The starting design was a 65-residue minibinder of three helices, set against a mostly helical face of an ABM domain-containing protein from Caulobacterales.

Target sequence: MTLILAGSIRIAPERLAELRPHLAAQVEGSRGEPGCLAYALSEDPLDLGLIRVFEHFTDAAALEFHRASPHMAAWRAACAALGVHERRMSSFDVSDYREI

Starting design: SDEERRRFRRLIEEIMRGMTPKEQRKLLAEYLEPAQAVRRAGFLEDEDRGWVEAVEELAAEYARR

This is the structural model for those sequences.
């Protein structure tokens, strides 16, 4: 069973440029994790300030170590400083998946 | 919440289990600055509060070792 987390976060559009280096750093750090199968933080092309979140981990333990990682620490601080809000996330247990 | 704080303490101690005391103190110092920044800015989620409290407690404990 793998885990997918998908959802969104929001930032004021005028702060978006300041957030972008942090988006890149979080994605880069997360993709370097042994248990991370996919990780994306994507700006919505029509809704400025909406960031789409997609995360895929091998298991719950991989997710927990992600949450405790140094890049996650830096990400939490950036989100707090820049006023990230309206975090909405869903978790999905995946019993089987394949590329199509 | 106390549940999230205890969970993060266990996770961070697991990460540190194979480290020397010097490496452990270095890791906790690297967490502490971001944790204090989150506290100053305000908590977005209960998970953030739990993580910040766990980091602060561990940093204090390991400073005595």
């Amino acid at each position: 069973m793998t885990l997918i987390l998908a959802g969104s976060i929001r930032i004021a559009p005028e702060r978006l440029a300041e957030l972008r280096p942090h988006l890149a750093a979080q994605v880069e750090g997360s993709r370097g994790e042994p248990g991370c199968l996919a990780y994306a933080l994507s700006e919505d092309p029509l809704d400025l300030g909406l960031i789409r979140v997609f995360e895929h981990f091998t298991d719950a333990a991989a997710l927990e170590f992600h949450r405790a990682s140094p890049h996650m620490a830096a990400w939490r601080a950036a989100c707090a400083a820049l006023g990230v809000h309206e975090r909405r996330m869903s978790s999905f247990d995946v019993s089987d998946y394949r590329e199509i | 919440s106390d549940e999230e704080r205890r969970r993060f303490r266990r996770l961070i101690e697991e990460i540190m289990r194979g480290m020397t005391p010097k490496e452990q103190r270095k890791l906790l110092a690297e967490y502490l600055e971001p944790a204090q920044a989150v506290r100053r800015a305000g908590f977005l989620e209960d998970e953030d509060r739990g993580w910040v409290e766990a980091v602060e407690e561990l940093a204090a404990e390991y400073a005595r070792r």

All structures and binding effects described here were computed, not measured.

The binder's first helix lay along the target's Glu64, Phe65, Arg67 and Ala68. Its second crossed an alanine-rich stretch from the target's Pro70 to Ala80, and its third faced the target's Arg67, Ala73 and Arg76. Each design made one substitution in the template, meaning the best design up to that point.

W51L replaced a tryptophan in the binder's third helix that rested against the target's Ala73 and Arg76. The computed verdict was a probable large loss in affinity, and Trp51 stayed. The variant could not be placed reliably on the target, so its contacts were unknown, but leucine may have been too small to replace the broad ring.

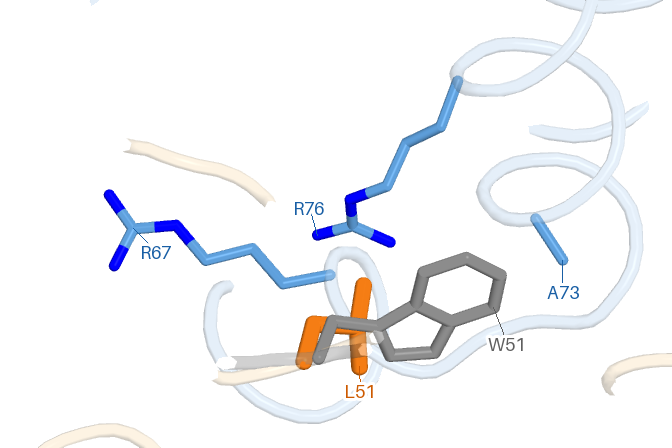
W51L overlaid on the template's pose, with the old side chain gray, the new one orange and the target's Arg67, Ala73 and Arg76 blue. These views use one predicted model apiece and draw its polar contacts as dashes; the text follows the consensus of the predictions, so the two can differ.

E45D shortened a binder loop glutamate that only grazed the target's Arg87. With it installed, the binder was predicted to be far superior, and this design became the template. Asp45 lay against Arg87 and formed a salt bridge with it. The binder's Asp48 also bridged to Arg87 and met the target's Arg76, while Val38 reached the target's Ala80. The shorter acid probably let two carboxylates share one arginine.

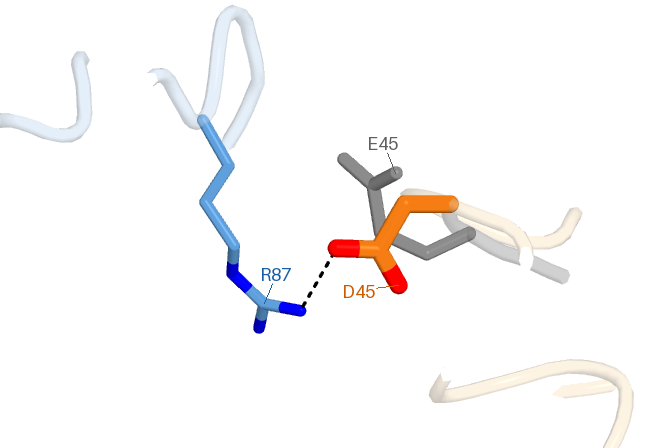
E45D beside the target's Arg87.

F8Q put a polar amide in the first helix, where phenylalanine had leaned on the target's Arg67. The modelled interface became far weaker, and Phe8 was kept. Gln8 merely brushed the target's Arg76, and the losses elsewhere included the salt bridge from the binder's Glu4 to Arg67. The flat ring had likely supported that arginine in a way glutamine could not.

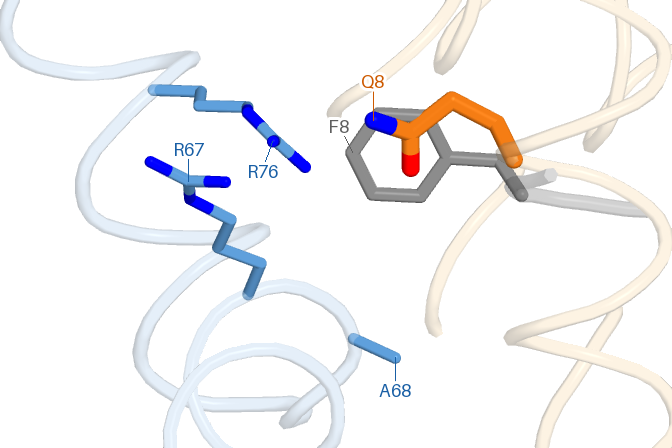
F8Q with the target's Arg67, Ala68 and Arg76.

D45Q exchanged the loop aspartate paired with the target's Arg87 for a longer, neutral residue. It brought a steep decline in predicted binding and was dropped. Gln45 still touched Arg87 and hydrogen-bonded to it, but the salt bridges to that arginine from binder positions 45 and 48 were gone. Together with the glutamate result, this suggested that both charge and short reach mattered.

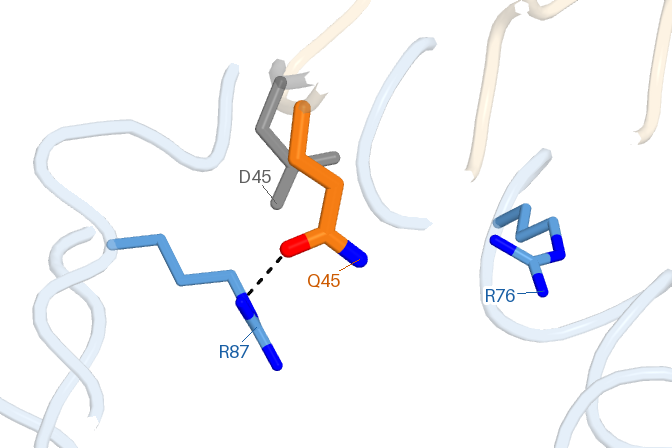
D45Q near the target's Arg76 and Arg87.

A37I enlarged a second-helix alanine that scarcely reached the target's Ala80. It made for a better predicted binder and joined E45D in the template. Ile37 settled against the target's Ala77, probably covering nonpolar surface that a methyl group had left open.

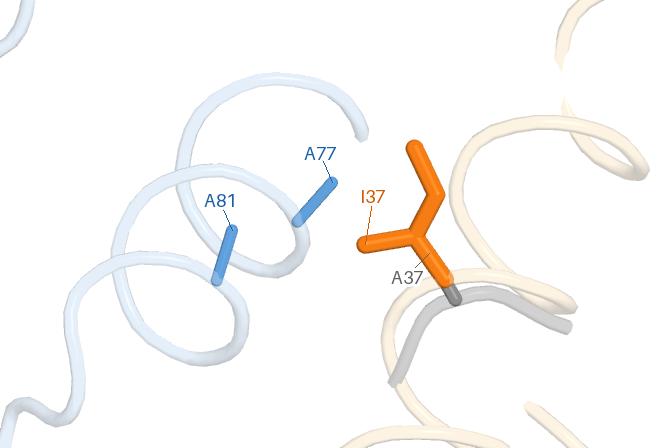
A37I facing the target's Ala77 and Ala81.

R7V removed a first-helix arginine that formed a salt bridge with the target's Glu64 but also sat near the like charge of its Arg67. Computed binding stayed about where it was, as did the template. Val7 hardly met Glu64, so the lost attraction may have been offset by the lost repulsion.

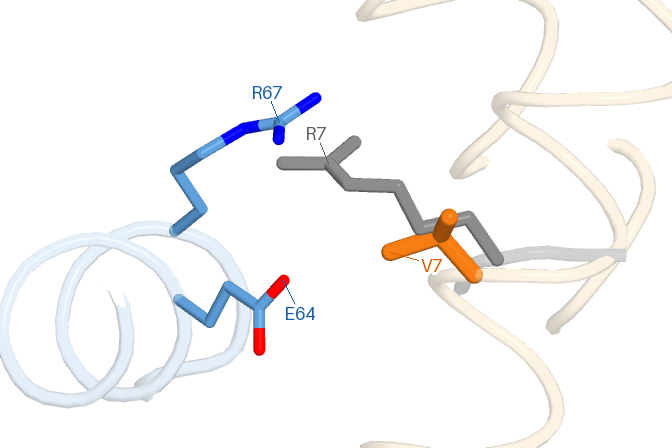
R7V with the target's Glu64 and Arg67.

R7K changed the same arginine while keeping a positive charge near the target's Glu64 and Arg67. The prediction was that affinity probably did not really differ, and Arg7 remained. Lys7 lay against Glu64 and reproduced both the salt bridge and the nearby like charge, which plausibly preserved the balance.

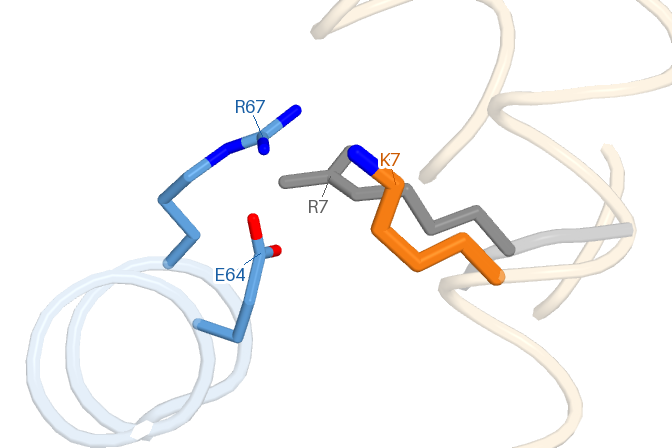
R7K with the target's Glu64 and Arg67.

I37L moved the branch point of the binder side chain resting on the target's Ala77. With leucine there, the binder was expected to be inferior, and Ile37 was retained. Leu37 still touched Ala77, although the binder's Arg7 lost its salt bridge to the target's Glu64. Isoleucine's shape may have fitted better, but the local contacts did not explain the difference.

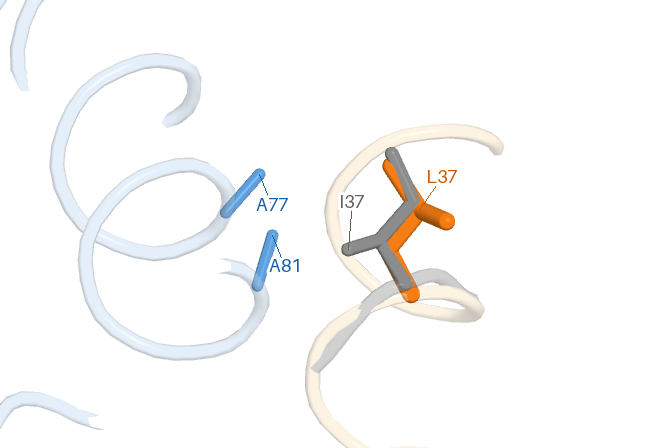
I37L facing the target's Ala77 and Ala81.

D48Y replaced a third-helix aspartate that bridged the target's Arg76 and Arg87. Under this substitution the computed interface became weaker, so Asp48 stayed. Tyr48 kept contact with Arg76 but could form neither salt bridge. The binder's Glu47 picked up a bridge to Arg87, which apparently did not make up for the missing charge.

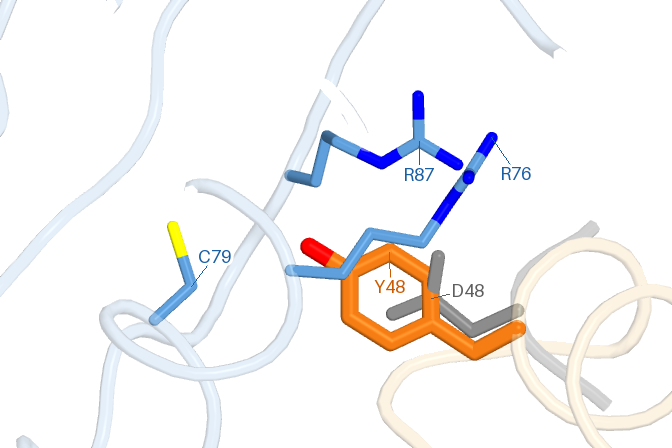
D48Y among the target's Arg76, Cys79 and Arg87.

E47W put a bulky ring in place of the neighboring glutamate, which touched the target's Arg67 and Arg76 and formed salt bridges with both. The result was a sharp decline in modelled binding, and the design was set aside. Trp47 contacted only Arg67. Removing an acid from between two arginines was the likely cost, though the added bulk may have contributed.

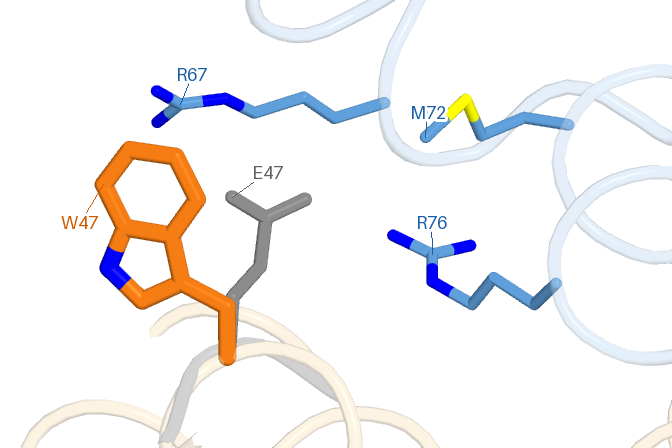
E47W among the target's Arg67, Met72 and Arg76.

L11A trimmed a first-helix leucine that sat against the target's Glu64. It made for a better binder in the predictions and was carried forward with E45D/A37I. Ala11 still met Glu64, while the binder's Arg7 now lay against the target's Glu64 and Arg67, and its Phe8 reached the target's Arg76. The binder's Leu44, Glu47 and Asp48 gave up some contact. The smaller residue may have let its neighbors on the helix seat more closely.

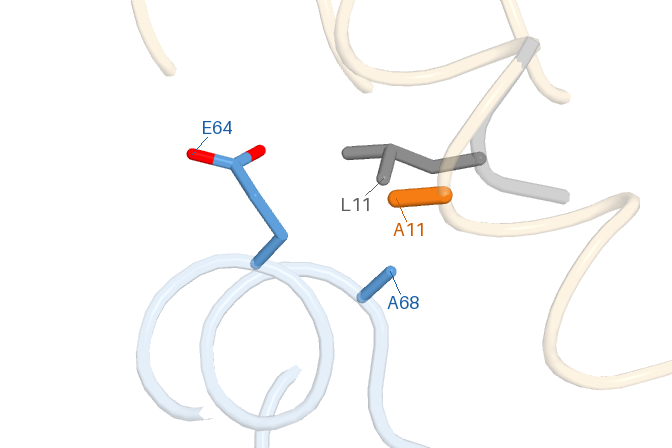
L11A beside the target's Glu64 and Ala68.

F8W enlarged the binder ring that now spanned the target's Arg67 and Arg76. Predicted binding got much worse, and the template kept Phe8. Trp8 touched both arginines and added the target's Ala68, but the binder's Arg7 and Ala11 lost their close fit against the target's Glu64, as Arg7 did against Arg67. The larger ring probably wedged this part of the helix away.

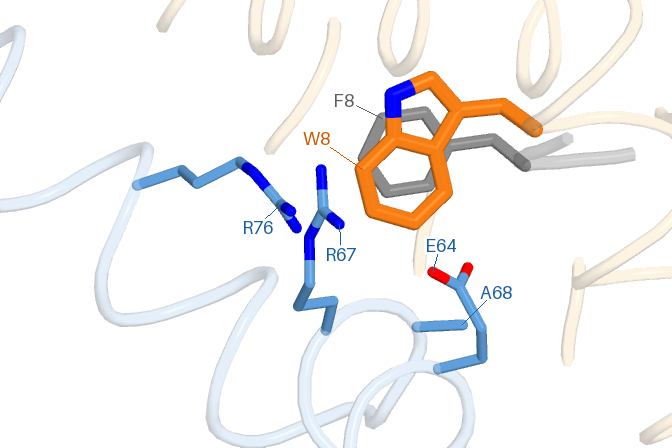
F8W with the target's Glu64, Arg67, Ala68 and Arg76.

I15M put a flexible chain in the first helix, where isoleucine had contacted the target's Phe65 and Ala68. The computed reading was probably no real change in affinity, and Ile15 stayed. Met15 kept only the Ala68 contact, suggesting that partial nonpolar cover was enough here.

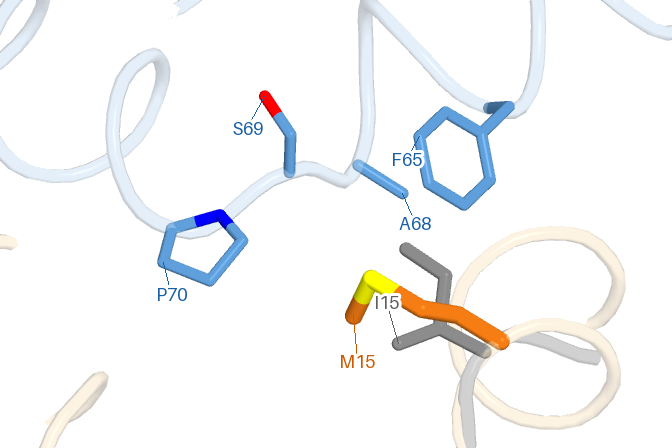
I15M near the target's Phe65, Ala68, Ser69 and Pro70.

R7Y substituted an aromatic residue for the binder arginine that lay along the target's Glu64 and Arg67, attracted to one and repelled by the other. The resulting binder was predicted to be roughly equivalent and was not adopted. Tyr7 touched both residues and hydrogen-bonded to Arg67. That bond and the relief of repulsion may have balanced the lost salt bridge.

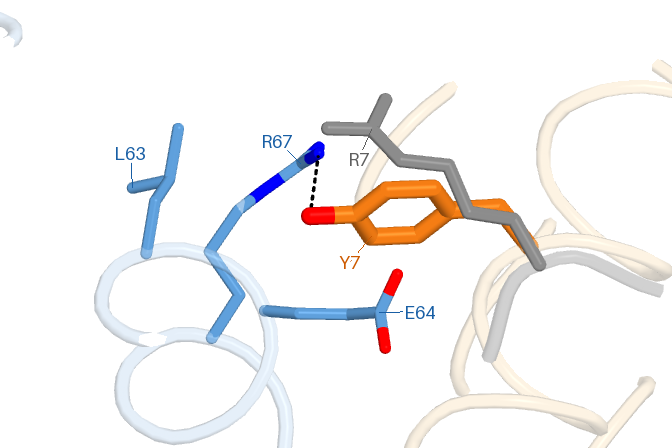
R7Y with the target's Leu63, Glu64 and Arg67.

I15L swapped the binder isoleucine over the target's Phe65 and Ala68 for its isomer. The modelled interface became neither clearly stronger nor weaker, leaving the template unchanged. Leu15 held Phe65 and released Ala68, the reverse of methionine, so neither contact alone seemed essential.

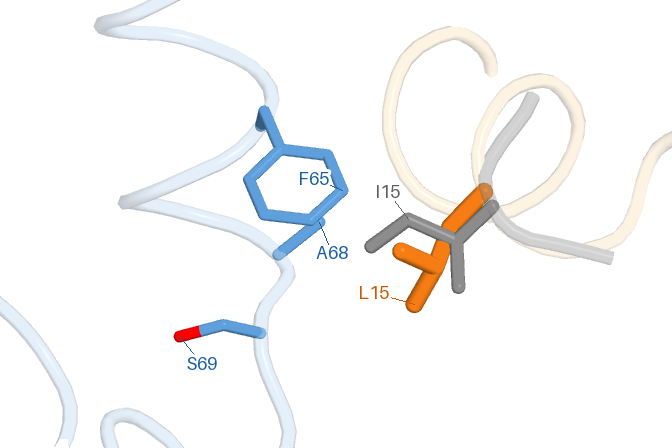
I15L near the target's Phe65, Ala68 and Ser69.

E47D shortened the third-helix glutamate, which in this template rested on the target's Arg76 and paired with its charge. It produced no appreciable shift in predicted binding, and Glu47 was kept. Asp47 fitted less closely against Arg76 but formed salt bridges with both it and the target's Arg67. Set beside E47W, this implied that charge mattered more here than exact length.

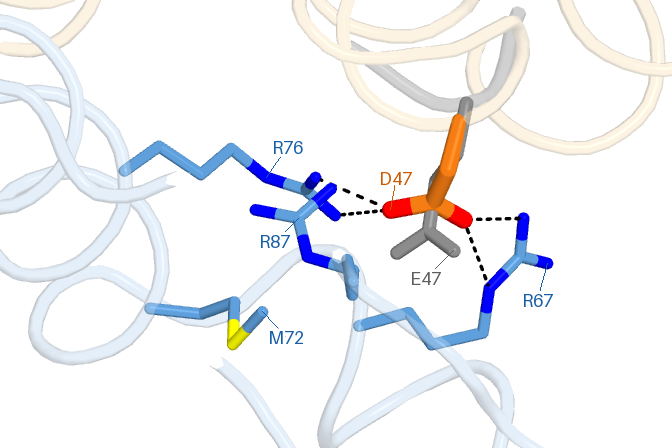
E47D among the target's Arg67, Met72, Arg76 and Arg87.

W51Y placed a smaller aromatic residue where the binder's tryptophan covered the target's Ala73 and Arg76. It made for a worse predicted binder and was not retained. Tyr51 touched the same residues, so the contacts alone did not account for the drop. Along with the larger loss for leucine in an earlier template, it pointed to a preference for a broad aromatic surface.

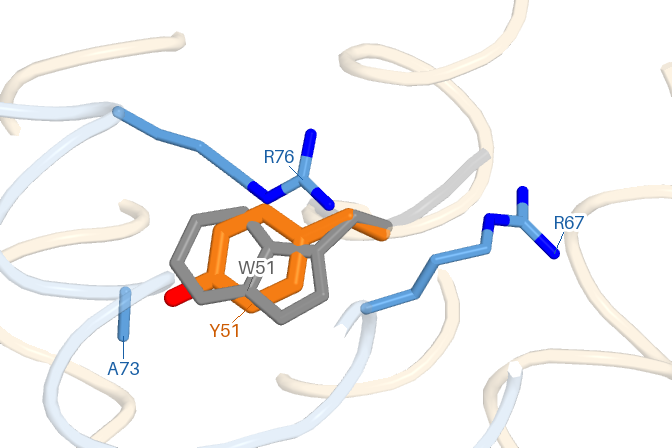
W51Y with the target's Arg67, Ala73 and Arg76.

The best design overall carried L11A/A37I/E45D. It was predicted to bind far better than the starting design, and its interface was modelled with confidence.

Final design: SDEERRRFRRAIEEIMRGMTPKEQRKLLAEYLEPAQIVRRAGFLDDEDRGWVEAVEELAAEYARR

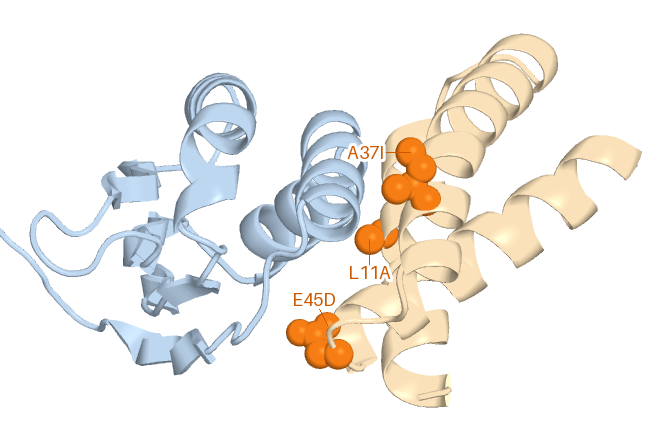
The whole final complex, with the target pale blue, the binder pale orange and the side chains of L11A/A37I/E45D as orange spheres.

The predictions favored a binder that met the target's Arg67, Arg76 and Arg87 with acids and well-sized aromatic rings. On the binder, that meant aspartate at 45 for Arg87, aspartate at 48 between Arg76 and Arg87, and either acid at 47. It also meant phenylalanine at 8 across Arg67 and Arg76, and tryptophan at 51 over the target's Ala73 and Arg76.

Nonpolar size was best matched site by site, with alanine preferred to leucine at binder position 11 and isoleucine to alanine or leucine at 37. The binder's Tyr31, Pro34, Val38 and Ala41 covered the alanine-rich stretch, with Tyr31 hydrogen-bonding to the backbone of the target's Ala68, but none of these was varied. Binder position 7 tolerated basic, aliphatic and aromatic residues, and position 15 accepted each hydrophobic residue tried. The predictions argued against replacing the acids at 45, 47 or 48 with neutral residues, lengthening the acid at 45, shrinking the ring at 51, or making position 8 either polar or bulkier.